Engineer: The target is a CRISPR-associated protein from Tannerella forsythia: MLINLSNHPFPEWSERQKKEAWRLFGEVEDWHFPPIDPESTASEIEKLAEDYFQKLAVRIASIPDVAIHLMGEMTFSFALLKKLQESKIDCYASTANRNVNILASGEKVVRFDFVKFRKYG

The starting binder is this nanobody, numbered sequentially along the chain: QVQLVESGGGLVQPGGSLRLSCVASGFIISPDILLTLGWFRQAPGKEREGLSLIYINLGGRTSYSDSVKGRFTISRDNAKNTVYLQMNSLKPEDTAVYYCVAITTRGSRREVYWGQGTQVTVSS

A model of the two together, with the target as the first chain:
């Protein structure tokens, strides 16, 4: 199972990303990525990361083959990642190709095409 | 070999308290093996729900689900390999079979062991 903790819910994923998630992890469970107040202190972010760690840990405790897809605001994500890795919970991010098309109008259209899940080190 | 034995379940009135115990035996604790103990419950017709964990090798760190945080407390007796769940302010919706769980982690491999369960009934 893959817990998707990102701002990009599973129904919005490309068919390629959905198929790859199924192949590697099986089912995907969406979790709401918390809004991160730009004015929050580091201590407040640490407490929020601890709260999410506790909920995730309890949710996945009985699941032998589980990983976390973690992508979002960097300070919260790093605080949570550290806690998950200390408990030997595998975490991943998605990689994508950045494709740029310039329209006749001069407008720049940027598209991100999913490539793979990459494990955090 | 590996065994988890729960006790302390029963019938209690709403607002009451119970303390569950789980004796964990046959587990090997080493620098290479993380041992986590905890409690789950299953109400009739519902999925098993995780309640609380205690990380034996990580300084006795605890985790709680939102549904029980502030009402339930997990603790351990280091000398007896026993984990407890103190349940306060019990509600009819806490009626379930309560399971002790053990999780062993070596590297990134996880194995999950279940107790037999103990019934808790909260009824007026």
């Amino acid at each position: 199972m893959l817990i998707n903790l990102s701002n990009h819910p599973f129904p919005e994923w490309s068919e390629r990303q959905k198929k790859e998630a199924w192949r590697l992890f099986g089912e995907v469970e969406d979790w709401h990525f918390p809004p991160i107040d730009p004015e929050s202190t580091a201590s407040e972010i640490e407490k929020l990361a601890e709260d999410y760690f506790q909920k995730l840990a309890v949710r996945i405790a009985s699941i032998p083959d589980v990983a976390i897809h973690l992508m979002g605001e960097m300070t919260f994500s790093f605080a949570l990642l550290k806690k998950l890795q200390e408990s030997k919970i595998d975490c991943y991010a998605s990689t994508a190709n950045r494709n740029v098309n310039i329209l006749a109008s001069g407008e720049k259209v940027v598209r991100f095409d999913f490539v793979k899940f990459r494990k955090y080190g | 070999q590996v065994q988890l034995v729960e006790s302390g379940g029963g019938l209690v009135q709403p607002g009451g308290s119970l303390r569950l115990s789980c004796v964990a035996s046959g587990f090997i604790i080493s620098p290479d093996i993380l041992l986590t103990l905890g409690w789950f419950r299953q109400a009739p017709g519902k999925e098993r729900e995780g309640l609380s964990l205690i990380y034996i090798n990580l300084g006795g760190r605890t985790s709680y689900s939102d549904s029980v945080k502030g009402r339930f407390t997990i603790s351990r007796d280091n000398a007896k390999n026993t984990v407890y769940l103190q349940m306060n302010s019990l509600k009819p919706e806490d009626t379930a079979v309560y399971y002790c769980v053990a999780i062993t982690t070596r590297g990134s491999r996880r194995e999950v062991y279940w107790g037999q369960g103990t019934q808790v009934t909260v009824s007026s």

Analyst: All structures and binding outcomes here are computational estimates, and none is measured.

Engineer: Quick check on mutating the binder's arginine 61 to tyrosine and arginine 110 to glycine: gain, loss, or wash?

Analyst: A large predicted loss. In the starting binder, Arg61 in CDR2 forms a salt bridge with target Glu50 and rests against Phe53, while Arg110 in CDR3 touches target Pro64. The variant cannot be placed reliably on the target, and either mutation could be responsible. The starting design remains the baseline.

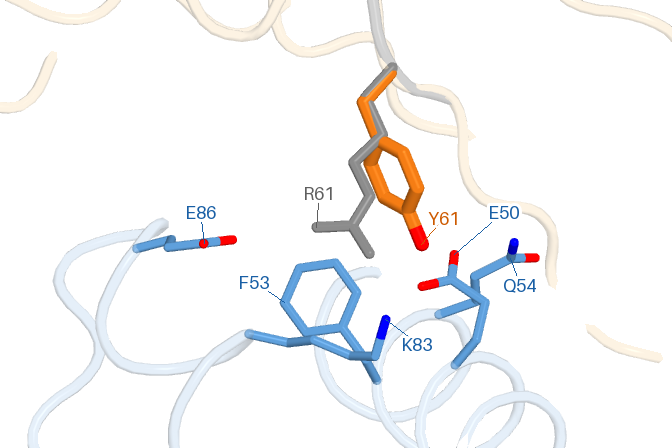
Arginine 61 to tyrosine, overlaid on the earlier pose near target Glu50, Phe53 and Lys83, with the old side chain gray, the new one orange and target residues blue. Only one of the repeated predictions is pictured each time, with dashes for its possible hydrogen bonds; the discussion ignores those that don't recur across predictions.

Engineer: Should tyrosine 55 to phenylalanine with glycine 107 to asparagine bind worse than the baseline?

Analyst: No, it is predicted to bind far better and becomes the baseline. Binder residue 55 in CDR2 loses its hydroxyl but still lies against target Phe53, which may prefer a less polar neighbor. In CDR3, Gly107 grazes target Lys88, whereas Asn107 has no lasting contact. Elsewhere, binder Leu58 now meets target Ser87, and binder Ser108 hydrogen-bonds to the target's Lys88 backbone. Neither mutation can take sole credit.

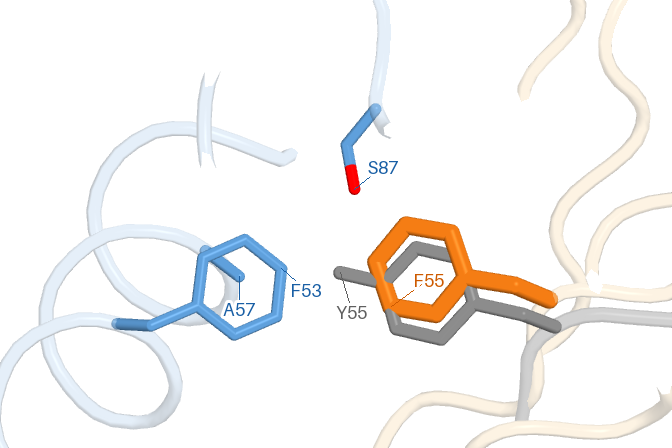
Tyrosine 55 to phenylalanine, beside target Phe53, Ala57 and Ser87.

Engineer: Would arginine 109 to lysine with arginine 110 to alanine be a step backward?

Analyst: Yes, predicted binding worsens sharply. In the baseline's CDR3, Arg109 touches target Pro64 and pairs with Asp65. Binder Arg110 lies along target Ile60, Ala61, Ile63 and Pro64, with a hydrogen bond between its backbone and that of Pro64. Alanine may be too small to cover that patch, but there is no dependable pose to confirm it.

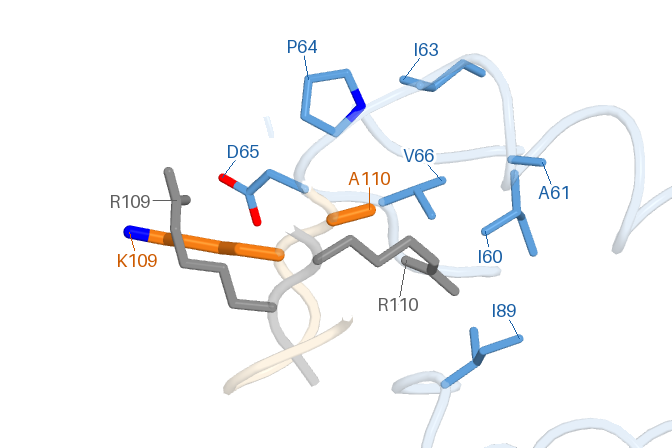
Arginine 110 to alanine and arginine 109 to lysine, near target Ile60, Pro64 and Asp65.

Engineer: After asparagine 57 to glutamine and threonine 104 to leucine, does binding go down?

Analyst: No, it stays about level in the prediction. Neither position 57 in CDR2 nor 104 in CDR3 holds a contact with the target before or after, which may be why larger side chains are tolerated. The baseline stands.

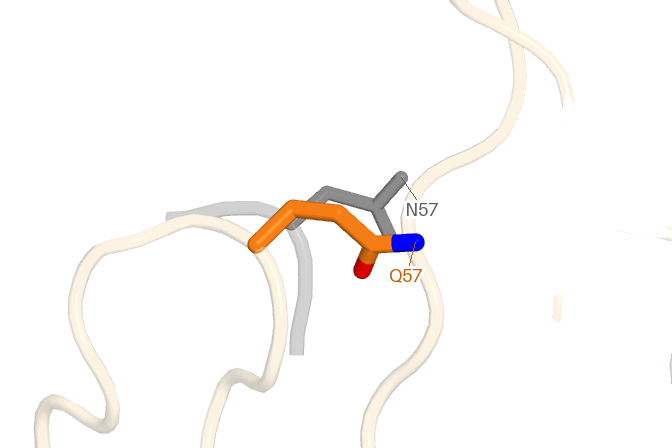
Asparagine 57 to glutamine, with no target residue close enough to draw.

Engineer: Phenylalanine 55 to isoleucine, arginine 61 to glycine and arginine 110 to threonine: gain, loss, or wash?

Analyst: A heavy computed loss, with no trustworthy bound arrangement. The binder gives up an aromatic ring against target Phe53, the charge that pairs with Glu50, and a long side chain beside Pro64. Disturbing separate patches at once may be too much, but their contributions cannot be told apart.

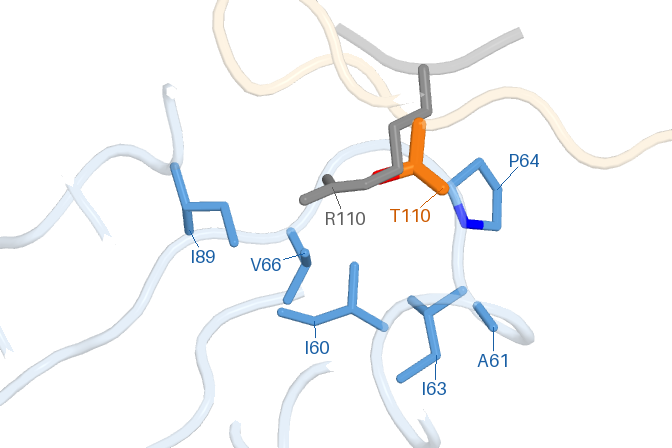
Arginine 110 to threonine, near target Ile60, Ala61, Ile63 and Pro64.

Engineer: Should we expect arginine 110 to valine with valine 112 to serine to bind worse than the baseline?

Analyst: Yes, far worse, by the prediction. Binder Val112 in CDR3 normally sits against target Ser62, next to the residues that binder Arg110 covers. Shrinking both side chains could loosen the hold on this target loop, though the variant's placement is too uncertain to show that.

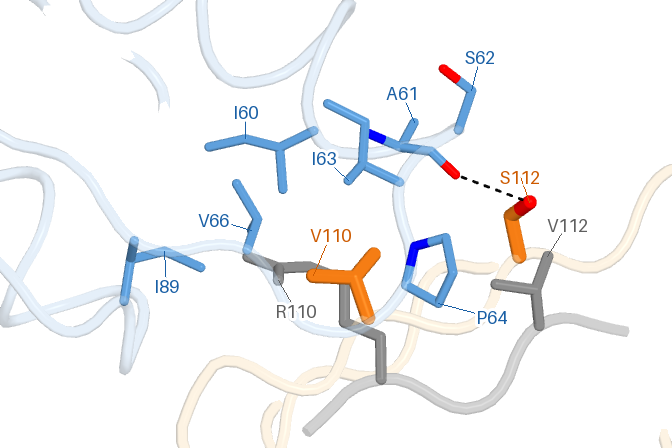
Arginine 110 to valine and valine 112 to serine, near target Ala61, Ser62 and Pro64.

Engineer: Would leucine 58 to serine, isoleucine 103 to leucine and arginine 110 to lysine set the binder back?

Analyst: Yes, modelled binding falls a long way. In the baseline, Leu58 in CDR2 touches target Ser87, Ile103 in CDR3 touches target Ala61, and Arg110 follows the adjoining loop. Lysine keeps the positive charge and leucine stays hydrophobic, yet no convincing pose emerges. Preserving those properties is not enough in this combination.

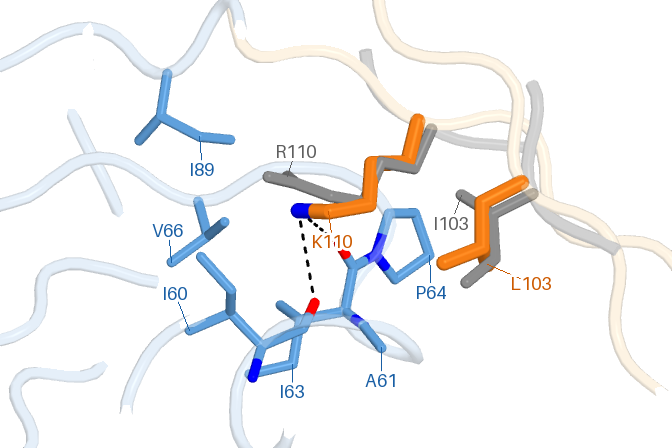
Arginine 110 to lysine and isoleucine 103 to leucine, near target Ile60, Ala61 and Pro64.

Engineer: With serine 30 to proline and arginine 110 to asparagine, does binding drop?

Analyst: No, it is predicted to rise, and this becomes the baseline. Binder Asn110 keeps the backbone bond to target Pro64 and trades arginine's packing for hydrogen bonds to the backbone of target Ile60 and Ile63. A short amide plausibly suits backbone groups exposed where a helix ends.

Binder Ser108 switches its bonding from target Lys88 to Val66, and binder Thr105 now touches Lys88. Binder Leu58 and Tyr64 let go of target Ser87 and Gln54, respectively. Position 30 in CDR1 has no stable contact either way, but proline could contribute by stiffening its loop.

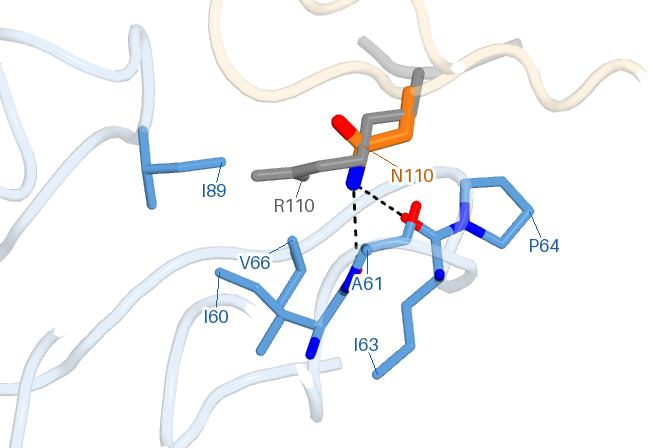
Arginine 110 to asparagine, beside target Ile60, Ile63 and Pro64.

Engineer: Is isoleucine 29 to valine with isoleucine 56 to proline a gain, a loss, or a wash?

Analyst: A large predicted loss, leaving no reliable pose. Neither Ile29 in CDR1 nor Ile56 in CDR2 consistently touches the target, so the contacts do not explain it.

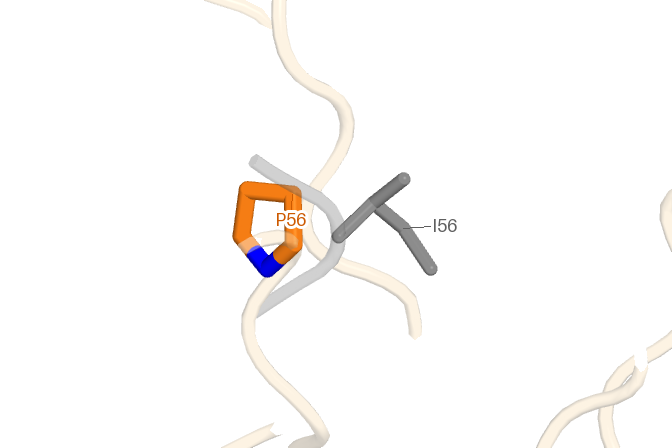
Isoleucine 56 to proline, overlaid on the earlier pose, with no target residue near enough to draw.

Engineer: Should isoleucine 56 to proline, asparagine 57 to glutamine and glycine 60 to aspartate bind worse than the baseline?

Analyst: No, the expected binding is about the same, so the baseline stays. These CDR2 positions make no lasting contact before or after, although binder Arg61 gains contact with target Lys83 and binder Tyr64 recovers its bond to target Gln54. Pro56 is tolerated here, so it does not by itself account for the previous loss.

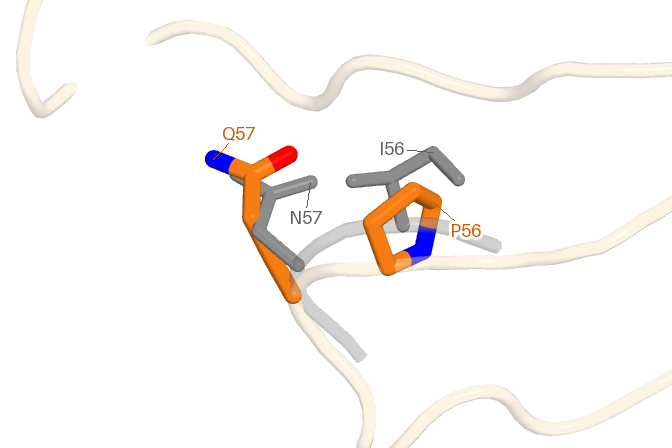
Isoleucine 56 to proline and asparagine 57 to glutamine, with no target residue in drawing range.

Engineer: Would arginine 109 to tyrosine with asparagine 110 to phenylalanine be a step backward?

Analyst: Yes, a long one in the prediction, and the binder has no well-defined placement. Tyrosine cannot replace the salt bridge to target Asp65, and phenylalanine's ring cannot reproduce the hydrogen bonds to target Ile60 and Ile63. Lost polar partners, added bulk or both may be the cause.

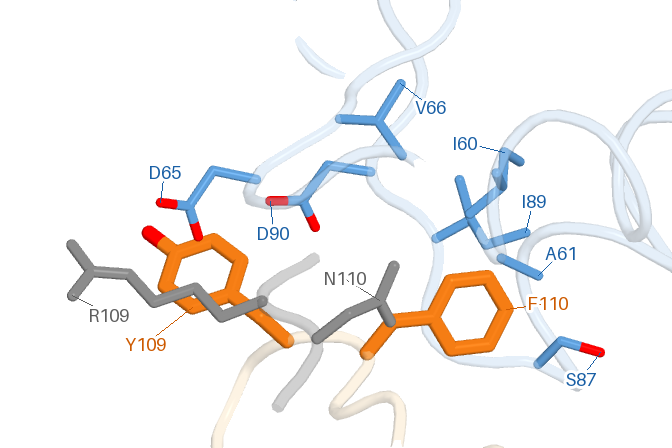
Asparagine 110 to phenylalanine and arginine 109 to tyrosine, near target Ile60, Asp65 and Val66.

Engineer: After isoleucine 28 to threonine, isoleucine 29 to valine and threonine 104 to phenylalanine, does binding go down?

Analyst: No, computed binding goes up, and all three mutations enter the baseline. Positions 28 and 29 in CDR1 and 104 in CDR3 have no persistent target contact in either form. The backbone of framework Tyr64 regains its hydrogen bond to target Gln54. An indirect effect on loop shape is possible, but the contacts do not identify a cause.

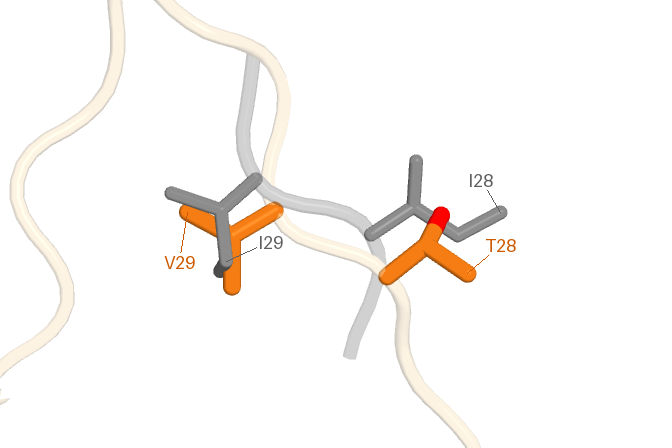
Isoleucine 28 to threonine and isoleucine 29 to valine, with no target residue close enough to show.

Engineer: Glycine 60 to aspartate, arginine 61 to lysine and asparagine 110 to arginine: gain, loss, or wash?

Analyst: A predicted loss. Binder Asp60, like the glycine, has no regular contact. Binder Lys61 keeps the bridge to target Glu50 and the contact with Phe53, still near the like charge of Lys83. The clearer difference is at 110, where packing replaces asparagine's hydrogen bonds to the backbone of target Ile60, Ala61 and Ile63. Binder Ser108 also loses its backbone pairing with target Val66. Those losses may outweigh a new contact between binder Leu34 and target Lys88.

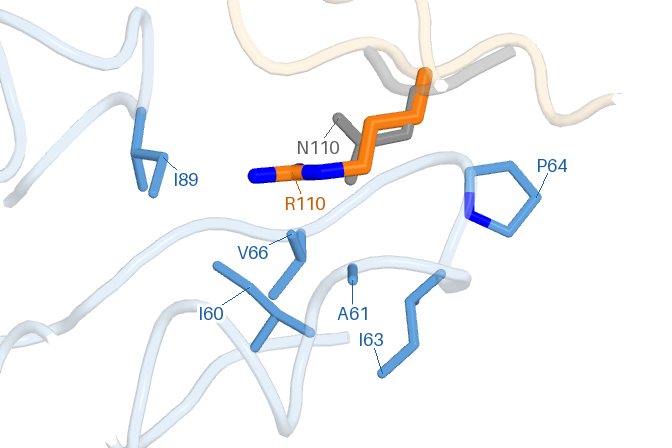
Asparagine 110 to arginine, beside target Ile60, Ala61, Ile63 and Pro64.

Engineer: Should leucine 34 to aspartate with arginine 109 to lysine bind worse than the baseline?

Analyst: Yes, it is modelled as worse. In CDR1, Leu34 rests on target Ser87, whereas Asp34 forms a salt bridge with target Lys88. Binder Lys109 still pairs with target Asp65. Binder Leu58 picks up Ser87, but framework Phe40 loses target Ala61. The new bridge may not repay the lost hydrophobic packing, although Lys109 could also contribute.

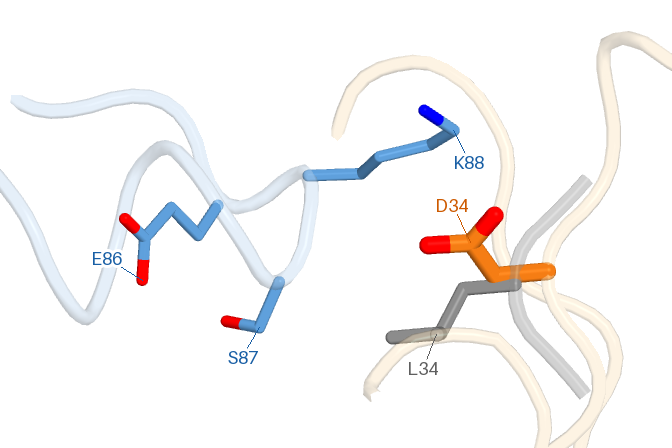
Leucine 34 to aspartate, beside target Glu86, Ser87 and Lys88.

Engineer: Would phenylalanine 55 to tryptophan with asparagine 110 to phenylalanine move us backward?

Analyst: Yes, predicted binding is much weaker, with no credible pose. Tryptophan might crowd target Phe53, and phenylalanine again removes the amide that bonds to the target's backbone. Both variants carrying Phe110 fare badly, but each includes another mutation.

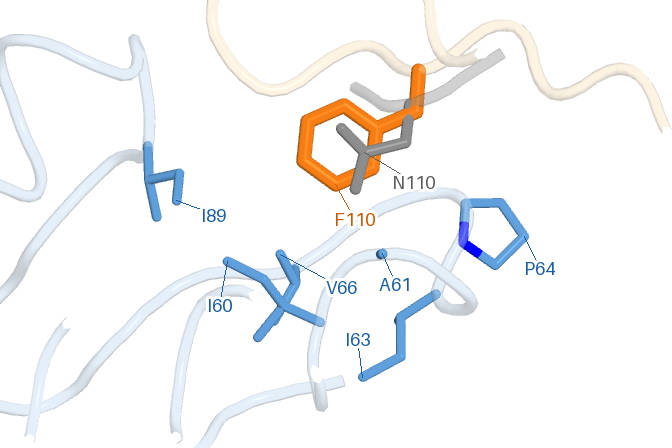
Asparagine 110 to phenylalanine, near target Ile60, Ala61 and Ile63.

Engineer: With isoleucine 103 to valine, phenylalanine 104 to threonine and asparagine 110 to arginine, does binding fall?

Analyst: Yes, it is predicted to fall steeply, and the pose shifts. Binder Val103 still touches target Ala61, and position 104 remains without a steady partner. Binder Arg110 bonds to the backbone of target Ile60 and Ile63, but the bonds to Ala61 and Pro64 disappear. New contacts form with target Phe53, Glu86 and Lys88, while others with Gln54, Lys55 and Ser87 are lost. The rearranged interface appears to fit less well.

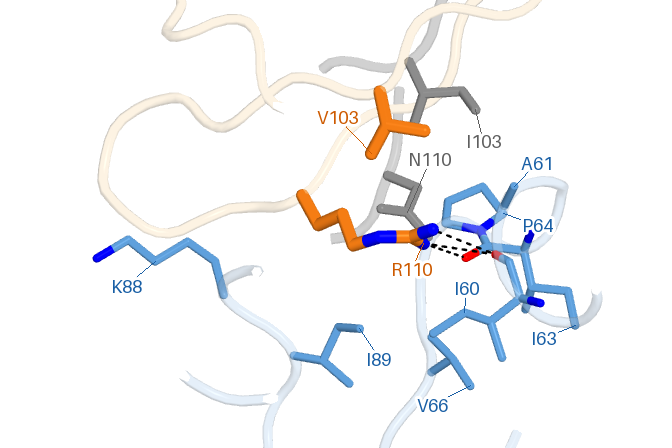
Asparagine 110 to arginine and isoleucine 103 to valine, near target Ile60, Ala61, Ile63 and Pro64.

Engineer: Which design is best overall?

Analyst: The baseline that carries Thr28, Val29, Pro30, Phe55, Phe104, Asn107 and Asn110. It is predicted to bind far better than the start, with a confidently modelled interface: QVQLVESGGGLVQPGGSLRLSCVASGFTVPPDILLTLGWFRQAPGKEREGLSLIFINLGGRTSYSDSVKGRFTISRDNAKNTVYLQMNSLKPEDTAVYYCVAIFTRNSRNEVYWGQGTQVTVSS

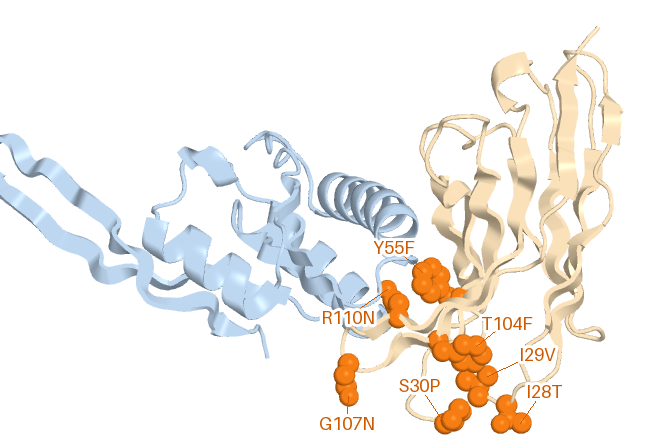
The whole final complex, with the target pale blue, the binder pale orange and side chains that differ from the start as orange spheres.

Engineer: What does this target want from a binder?

Analyst: The predictions favor a CDR3 that hydrogen-bonds to the target's backbone. Binder Asn110 offers a short amide to target Ile60, Ala61 and Ile63, and its backbone to Pro64. The binder's small, polar Ser108 reaches target Val66, Lys88 and Asp90, while its positive Arg109 pairs with target Asp65.

Along the target helix, they favor binder Phe55 against Phe53, and the binder's hydrophobic Phe40, Leu53 and Ile103 around Ala61. Binder Arg61 and Lys69 supply positive charges for target Glu50 and Asp51. Binder Val112 and Trp114 cover target Ser62, and binder Leu34 and Leu58 cover target Ser87 and Glu86. Binder positions 40, 53, 69, 108 and 114 are never varied, so their roles rest on modelled contacts alone.

The predictions disfavor combinations that put an aromatic ring at binder position 110 or restore arginine there, remove the positive charge at 61 or 109, or place aspartate at 34. Every step combines mutations, so these preferences are inferences, and positions without target contacts can matter too.